Client: What is the target, and where does the binder sit?

Consultant: The target is DpnI, a type II restriction endonuclease from Streptococcus. The site is mostly helical, with hydrophobic patches flanked by charged side chains and loops.

Client: Here is the target sequence: MKNGQVRDPEKVTKEFKQSLFLRKNSLSVRGWTIEILNCIDKIEGSEFTFEDMYRFESDLKNIFVKNNHIQEKIRQQLQILRDKEIIEFKGRGKYRKL

And here is the starting 87-residue minibinder: MSLVEKFLKRQLEEVEEILESALAEAEAAGDRAEARRLRKSIRKVRGHKDLTPKSVSQLMLSIIMSIDNPSAVYELAGLLDMITDPQ

How are variants judged?

Consultant: All structures and binding changes are computed rather than measured, reflecting how a structure prediction model rates each variant's interface. Every mutation is in the binder, and each variant is compared with the parent sequence, the best design so far.

Client: What does Q58R+I67V do?

Consultant: Q58, in helix 3, has no lasting target contact, while loop residue I67 has a backbone hydrogen bond to target K17. Predicted binding is about the same, so neither mutation is kept. R58 finds no partner, and V67 preserves the bond.

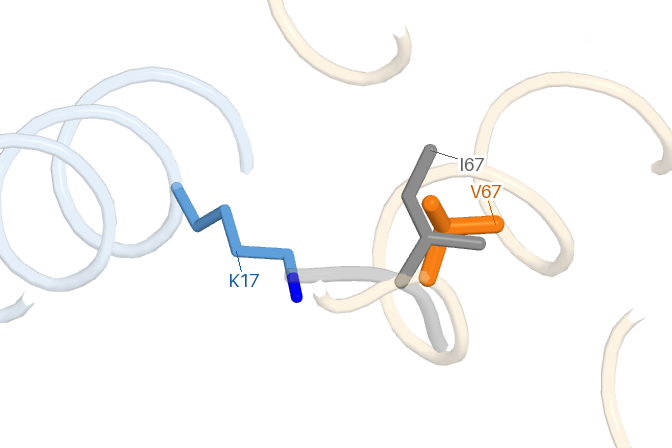
I67V beside target K17, with the old side chain gray, the new one orange and the target's residues blue. Each close-up shows one of several predicted models, with close polar atoms joined by dashes; only those that persist from model to model count as bonds in the text.

Client: And L3A?

Consultant: L3, in helix 1, rests against target I40, D41, I86 and K97. The variant is predicted to bind more tightly and becomes the parent sequence. A3 and its neighbor V4 form backbone hydrogen bonds to target D41, and V4 meets target L37 and N38, although binder M82 loosens from target I80. The smaller side chain probably lets this end of the helix settle closer.

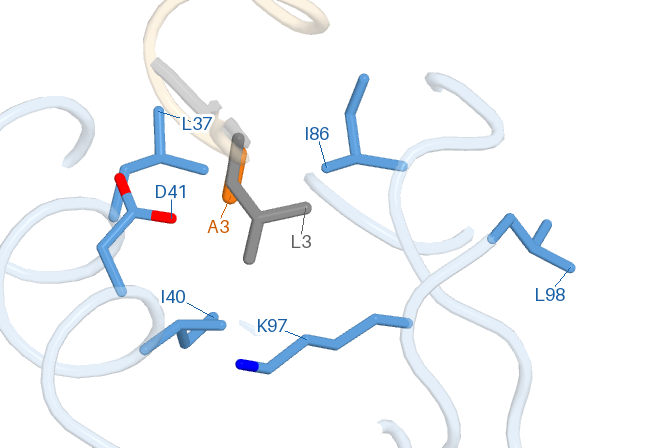
L3A among target L37, I40, D41, I86, K97 and L98.

Client: What about I67V alone?

Consultant: I67 still bonds through its backbone to target K17. Expected binding hardly changes, and the parent sequence stays. Valine makes the same bond, which presumably depends little on the side chain.

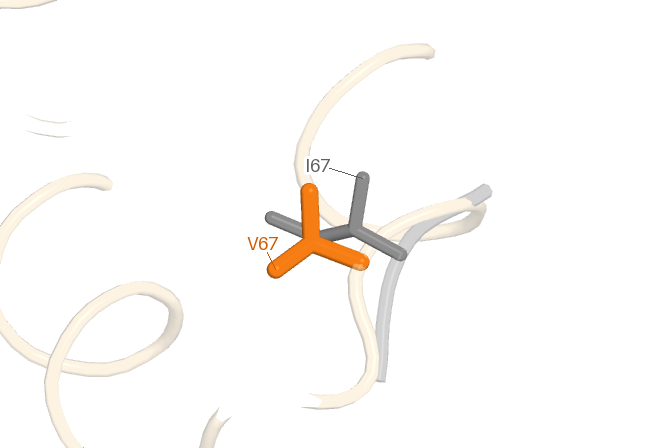
I67V, with no target residue near enough to be drawn.

Client: How does Q11E+P86N fare?

Consultant: Q11, in helix 1, hydrogen-bonds to target K84. P86, in the tail, touches target F64 and has a backbone hydrogen bond to target W32. This variant is expected to be a stronger binder, and both mutations carry forward. E11 forms a salt bridge with target K84, which no longer lies against binder R10 and M82, while N86 retains only target F64. The charge pairing is a plausible cause, but neither mutation is tested alone.

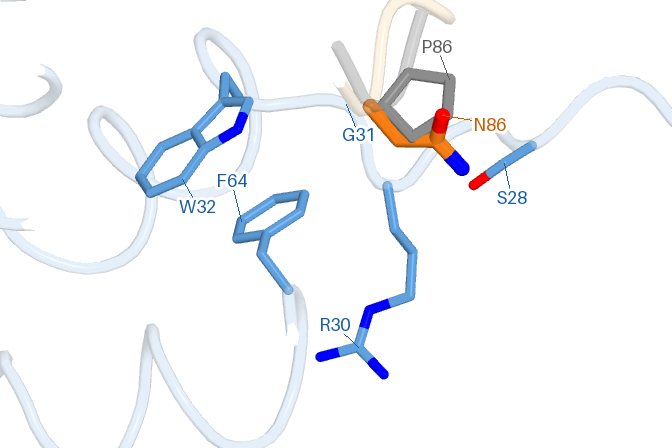
P86N near target S28, R30, G31, W32 and F64.

Client: What happens with I64L+L80D?

Consultant: I64 in helix 3 and L80 in helix 4 both contact target L20, and I64 has a backbone hydrogen bond to target K17. The variant is predicted to bind far more weakly and is dropped. The binder shifts: L64 keeps its bond but moves to target V29, D80 has no stable partner, and binder M65 also leaves target L20. Putting a charge into this hydrophobic cluster may be the problem, though the mutations cannot be separated.

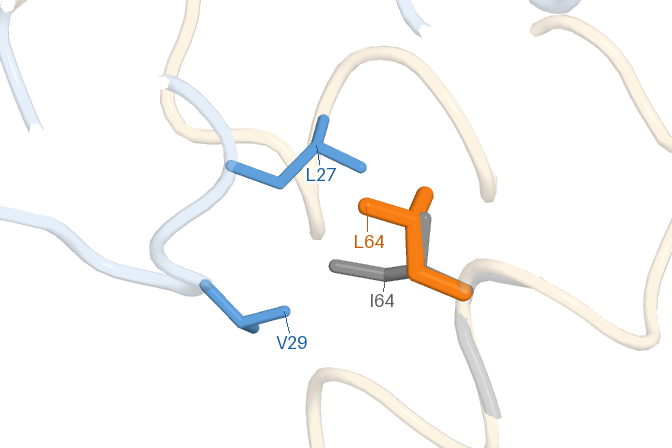
I64L near target L27 and V29, with the old binder laid onto the new pose.

Client: And I67V+N86S?

Consultant: I67 has its backbone bond to target K17, and N86 touches target F64. By the model, binding is about as likely as before, so the parent sequence stands. Both contacts survive, suggesting that neither needs that exact side chain.

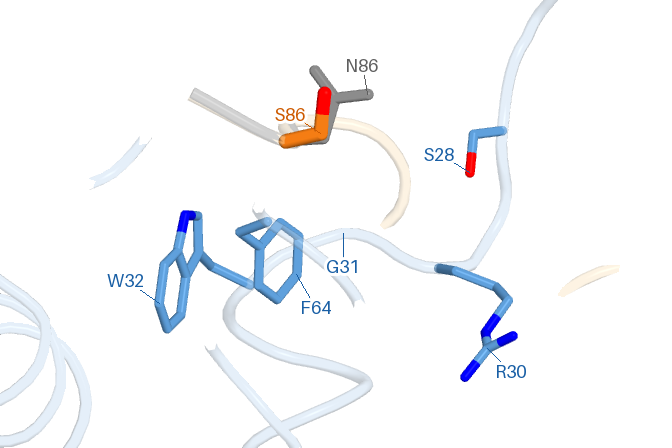
N86S near target S28, R30, G31, W32 and F64.

Client: What about R10Y+M65I?

Consultant: R10, in helix 1, forms a salt bridge with target E85. M65, in helix 3, lies across target K17, L20 and F21, with a backbone bond to that lysine. Predicted binding is essentially unchanged, and the pair is set aside. Y10 contacts target I86 instead, while I65 keeps the backbone bond and target F21. Gains elsewhere, including a salt bridge from binder D68 to target K17, may offset the losses.

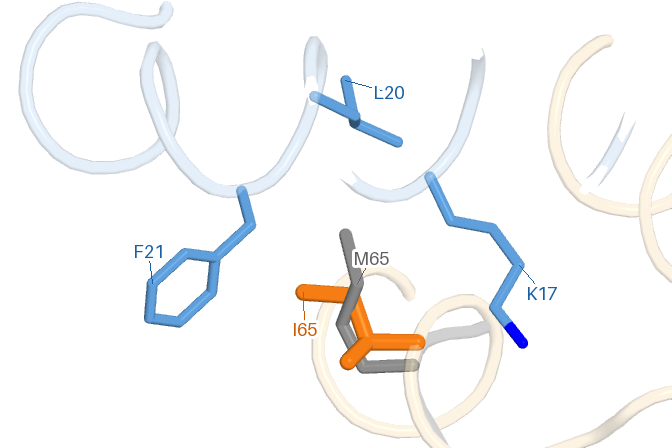
M65I beside target K17, L20 and F21.

Client: What does T84P do?

Consultant: T84 ends helix 4 and touches target S28. By the model, this variant is much less likely to bind, so threonine stays. P84 meets target V29, R30, G31 and I34, but binder P53, L61 and M65 lose target V29, K24 and L20, respectively. Proline restricts the backbone and lacks an amide hydrogen, so it may distort the helix end and unsettle the wider interface.

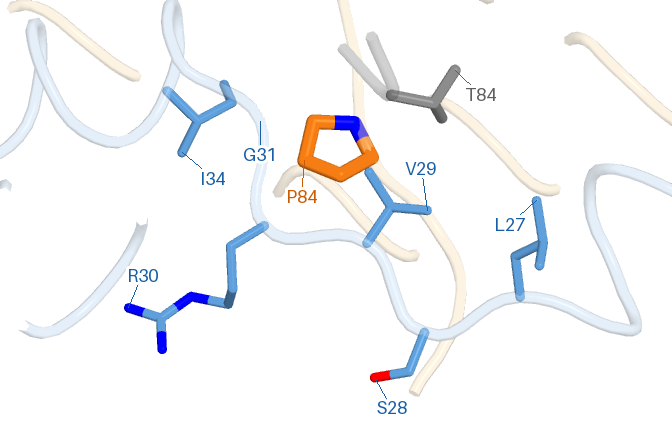
T84P among target L27, S28, V29, R30, G31 and I34.

Client: And K54L?

Consultant: K54, in helix 3, only grazes target V29. The variant is expected to bind about as well and is not adopted. Leucine also just brushes that valine, so the position seems too peripheral for added hydrophobicity to help.

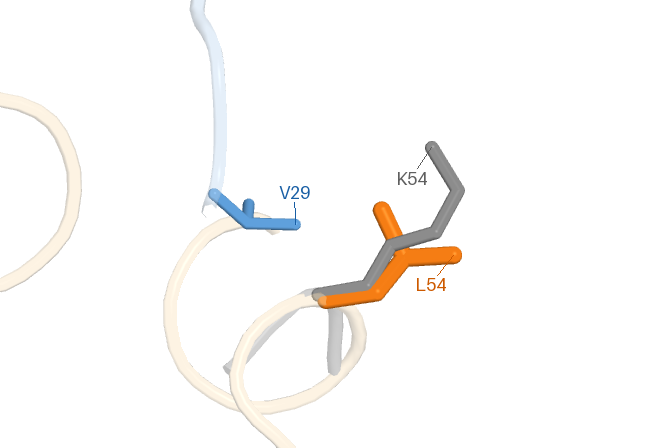
K54L beside target V29.

Client: How does M65R+I83Y fare?

Consultant: M65 covers target K17, L20 and F21. I83, in helix 4, nestles against target V29 and I34 and bonds backbone to backbone with target G31. The variant is expected to be a weaker binder and is discarded. R65 scarcely reaches target K17, and Y83 holds only target I34. Arginine may suit a lysine-flanked hydrophobic patch poorly, and tyrosine may be too bulky beside the target loop; either could be responsible.

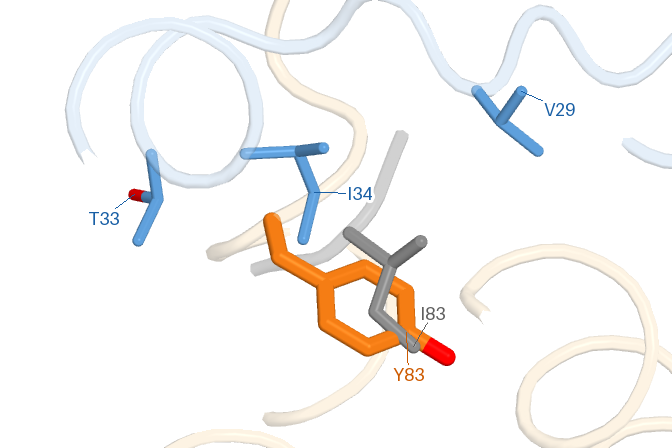
I83Y near target V29, T33 and I34.

Client: What about M65F+M82T?

Consultant: M65 occupies that same patch, while M82, in helix 4, only skims target T33, I80 and K84. Predicted binding stays level, leaving the parent sequence in place. F65 loses the backbone bond but covers target K17, L20, F21 and K24, and T82 gains a backbone hydrogen bond to target T33. Phenylalanine appears to be a workable hydrophobic substitute in this pairing.

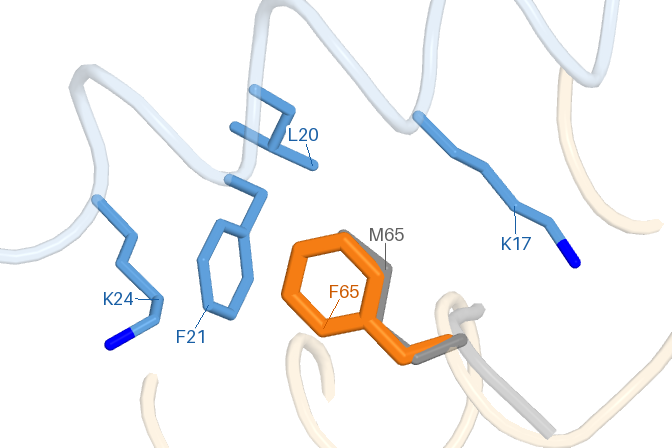
M65F beside target K17, L20, F21 and K24.

Client: And F7W+M65Y?

Consultant: F7, in helix 1, sits among target T33, I34, L37 and I86, and M65 spans target K17, L20 and F21. Much weaker binding is predicted, so neither is kept. W7 touches the same residues, while Y65 gives up target L20 and hydrogen-bonds to the backbone of target F21. Binder I83 loses target V29 and I34. The larger tryptophan may displace it, but tyrosine could also contribute.

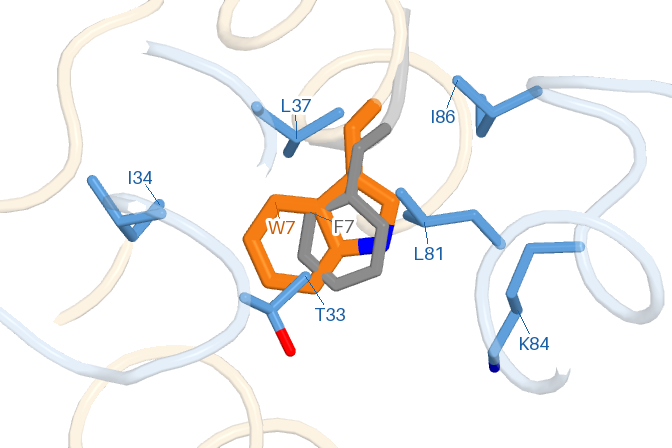
F7W among target T33, I34, L37, L81, K84 and I86.

Client: What does F7R do?

Consultant: F7 fills that largely hydrophobic pocket around target I34, L37 and I86. The variant is expected to be a far weaker binder, and phenylalanine stays. R7 loses target I34 and brings its positive charge close to target K84. Binder E11 loses its salt bridge, and binder I83 leaves target V29 and G31. Repulsion and the cost of burying a charge are likely reasons.

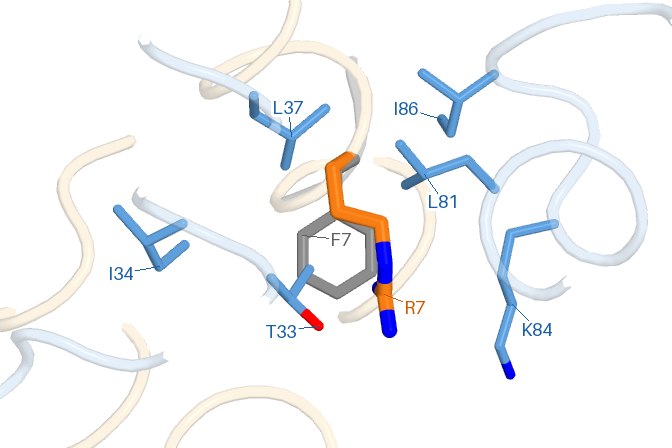
F7R among target T33, I34, L37, L81, K84 and I86.

Client: What happens with E11D+E14K?

Consultant: Both helix 1 glutamates form salt bridges with target K84, and E14 also leans against it. The model makes binding far less likely, so the parent sequence remains. D11 hardly reaches the lysine, and K14 has no persistent contact. Aspartate is probably too short and lysine unsuitably charged, though their shares of the loss are unknown.

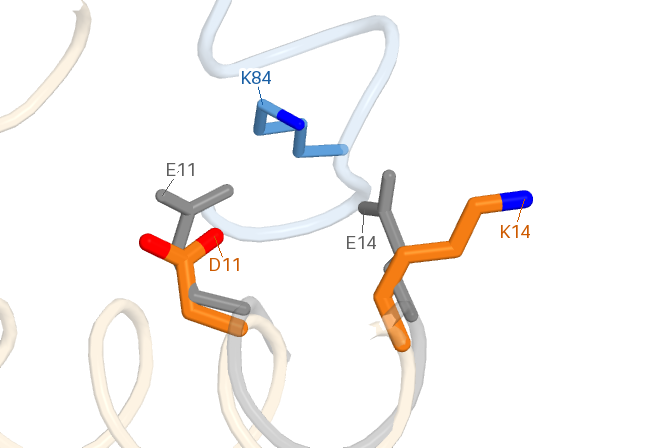
E11D+E14K beside target K84.

Client: And E14P?

Consultant: E14 lies against target K84 and pairs with its charge. This variant is predicted to bind much more weakly and is rejected. P14 makes no sustained contact, and binder I83 and T84 lose contacts with the target loop from S28 to G31. Proline may disrupt helix 1 as well as removing the salt bridge, so the loss cannot be assigned to charge alone.

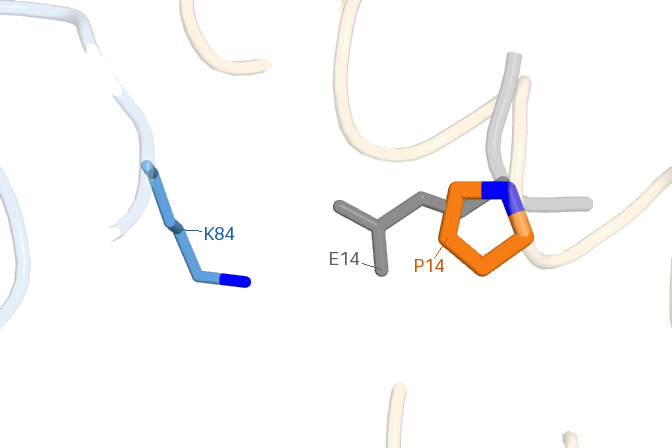
E14P beside target K84.

Client: What about P70Q+N86D?

Consultant: P70, in helix 4, touches target T13, and N86 touches target F64. Expected binding is much the same, so neither is retained. Both contacts persist, with Q70 adding target P9 and D86 adding target S28. The contacts do not explain why these additions bring no gain.

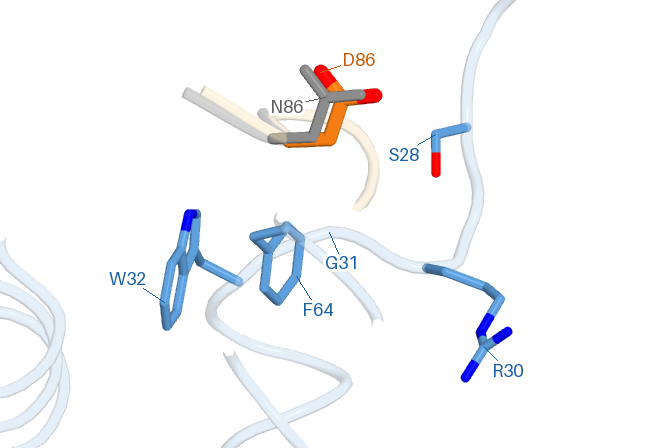
N86D near target S28, R30, G31, W32 and F64.

Client: Which design is best overall?

Consultant: It is L3A+Q11E+P86N, which has a confidently modelled interface and is predicted to bind far more tightly than the start. Its sequence is: MSAVEKFLKRELEEVEEILESALAEAEAAGDRAEARRLRKSIRKVRGHKDLTPKSVSQLMLSIIMSIDNPSAVYELAGLLDMITDNQ

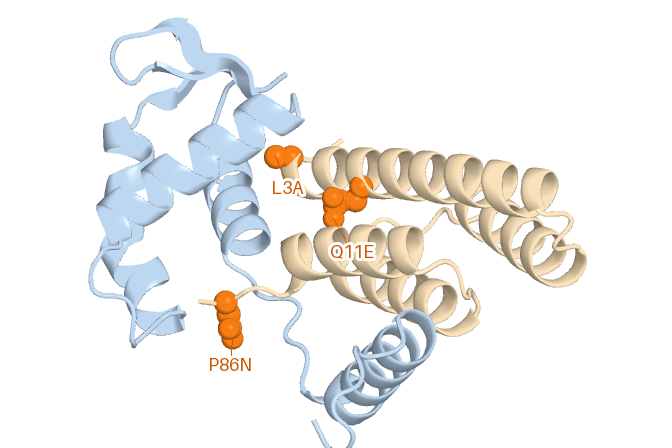
The final complex, with the target pale blue, the binder pale orange and the side chains of L3A+Q11E+P86N as orange spheres.

Client: So what does this target want from a binder?

Consultant: In helix 1, the predictions favor a small residue at position 3 near target D41, phenylalanine at 7 in the hydrophobic pocket, and glutamates at 11 and 14 reaching target K84. They also favor hydrophobic side chains at binder positions 64, 65 and 80 around target L20, with isoleucine at 83 and threonine at 84 against the target loop from S28 to G31. Binder positions 54, 58, 67 and 86 appear tolerant of the substitutions tried.

The predictions argue against arginine at 7 and proline at 14 or 84. Less certainly, because the evidence comes from paired mutations, they disfavor charges at 65 or 80, larger aromatics at 7 or 83, and shortening or reversing the charge of the acids facing target K84.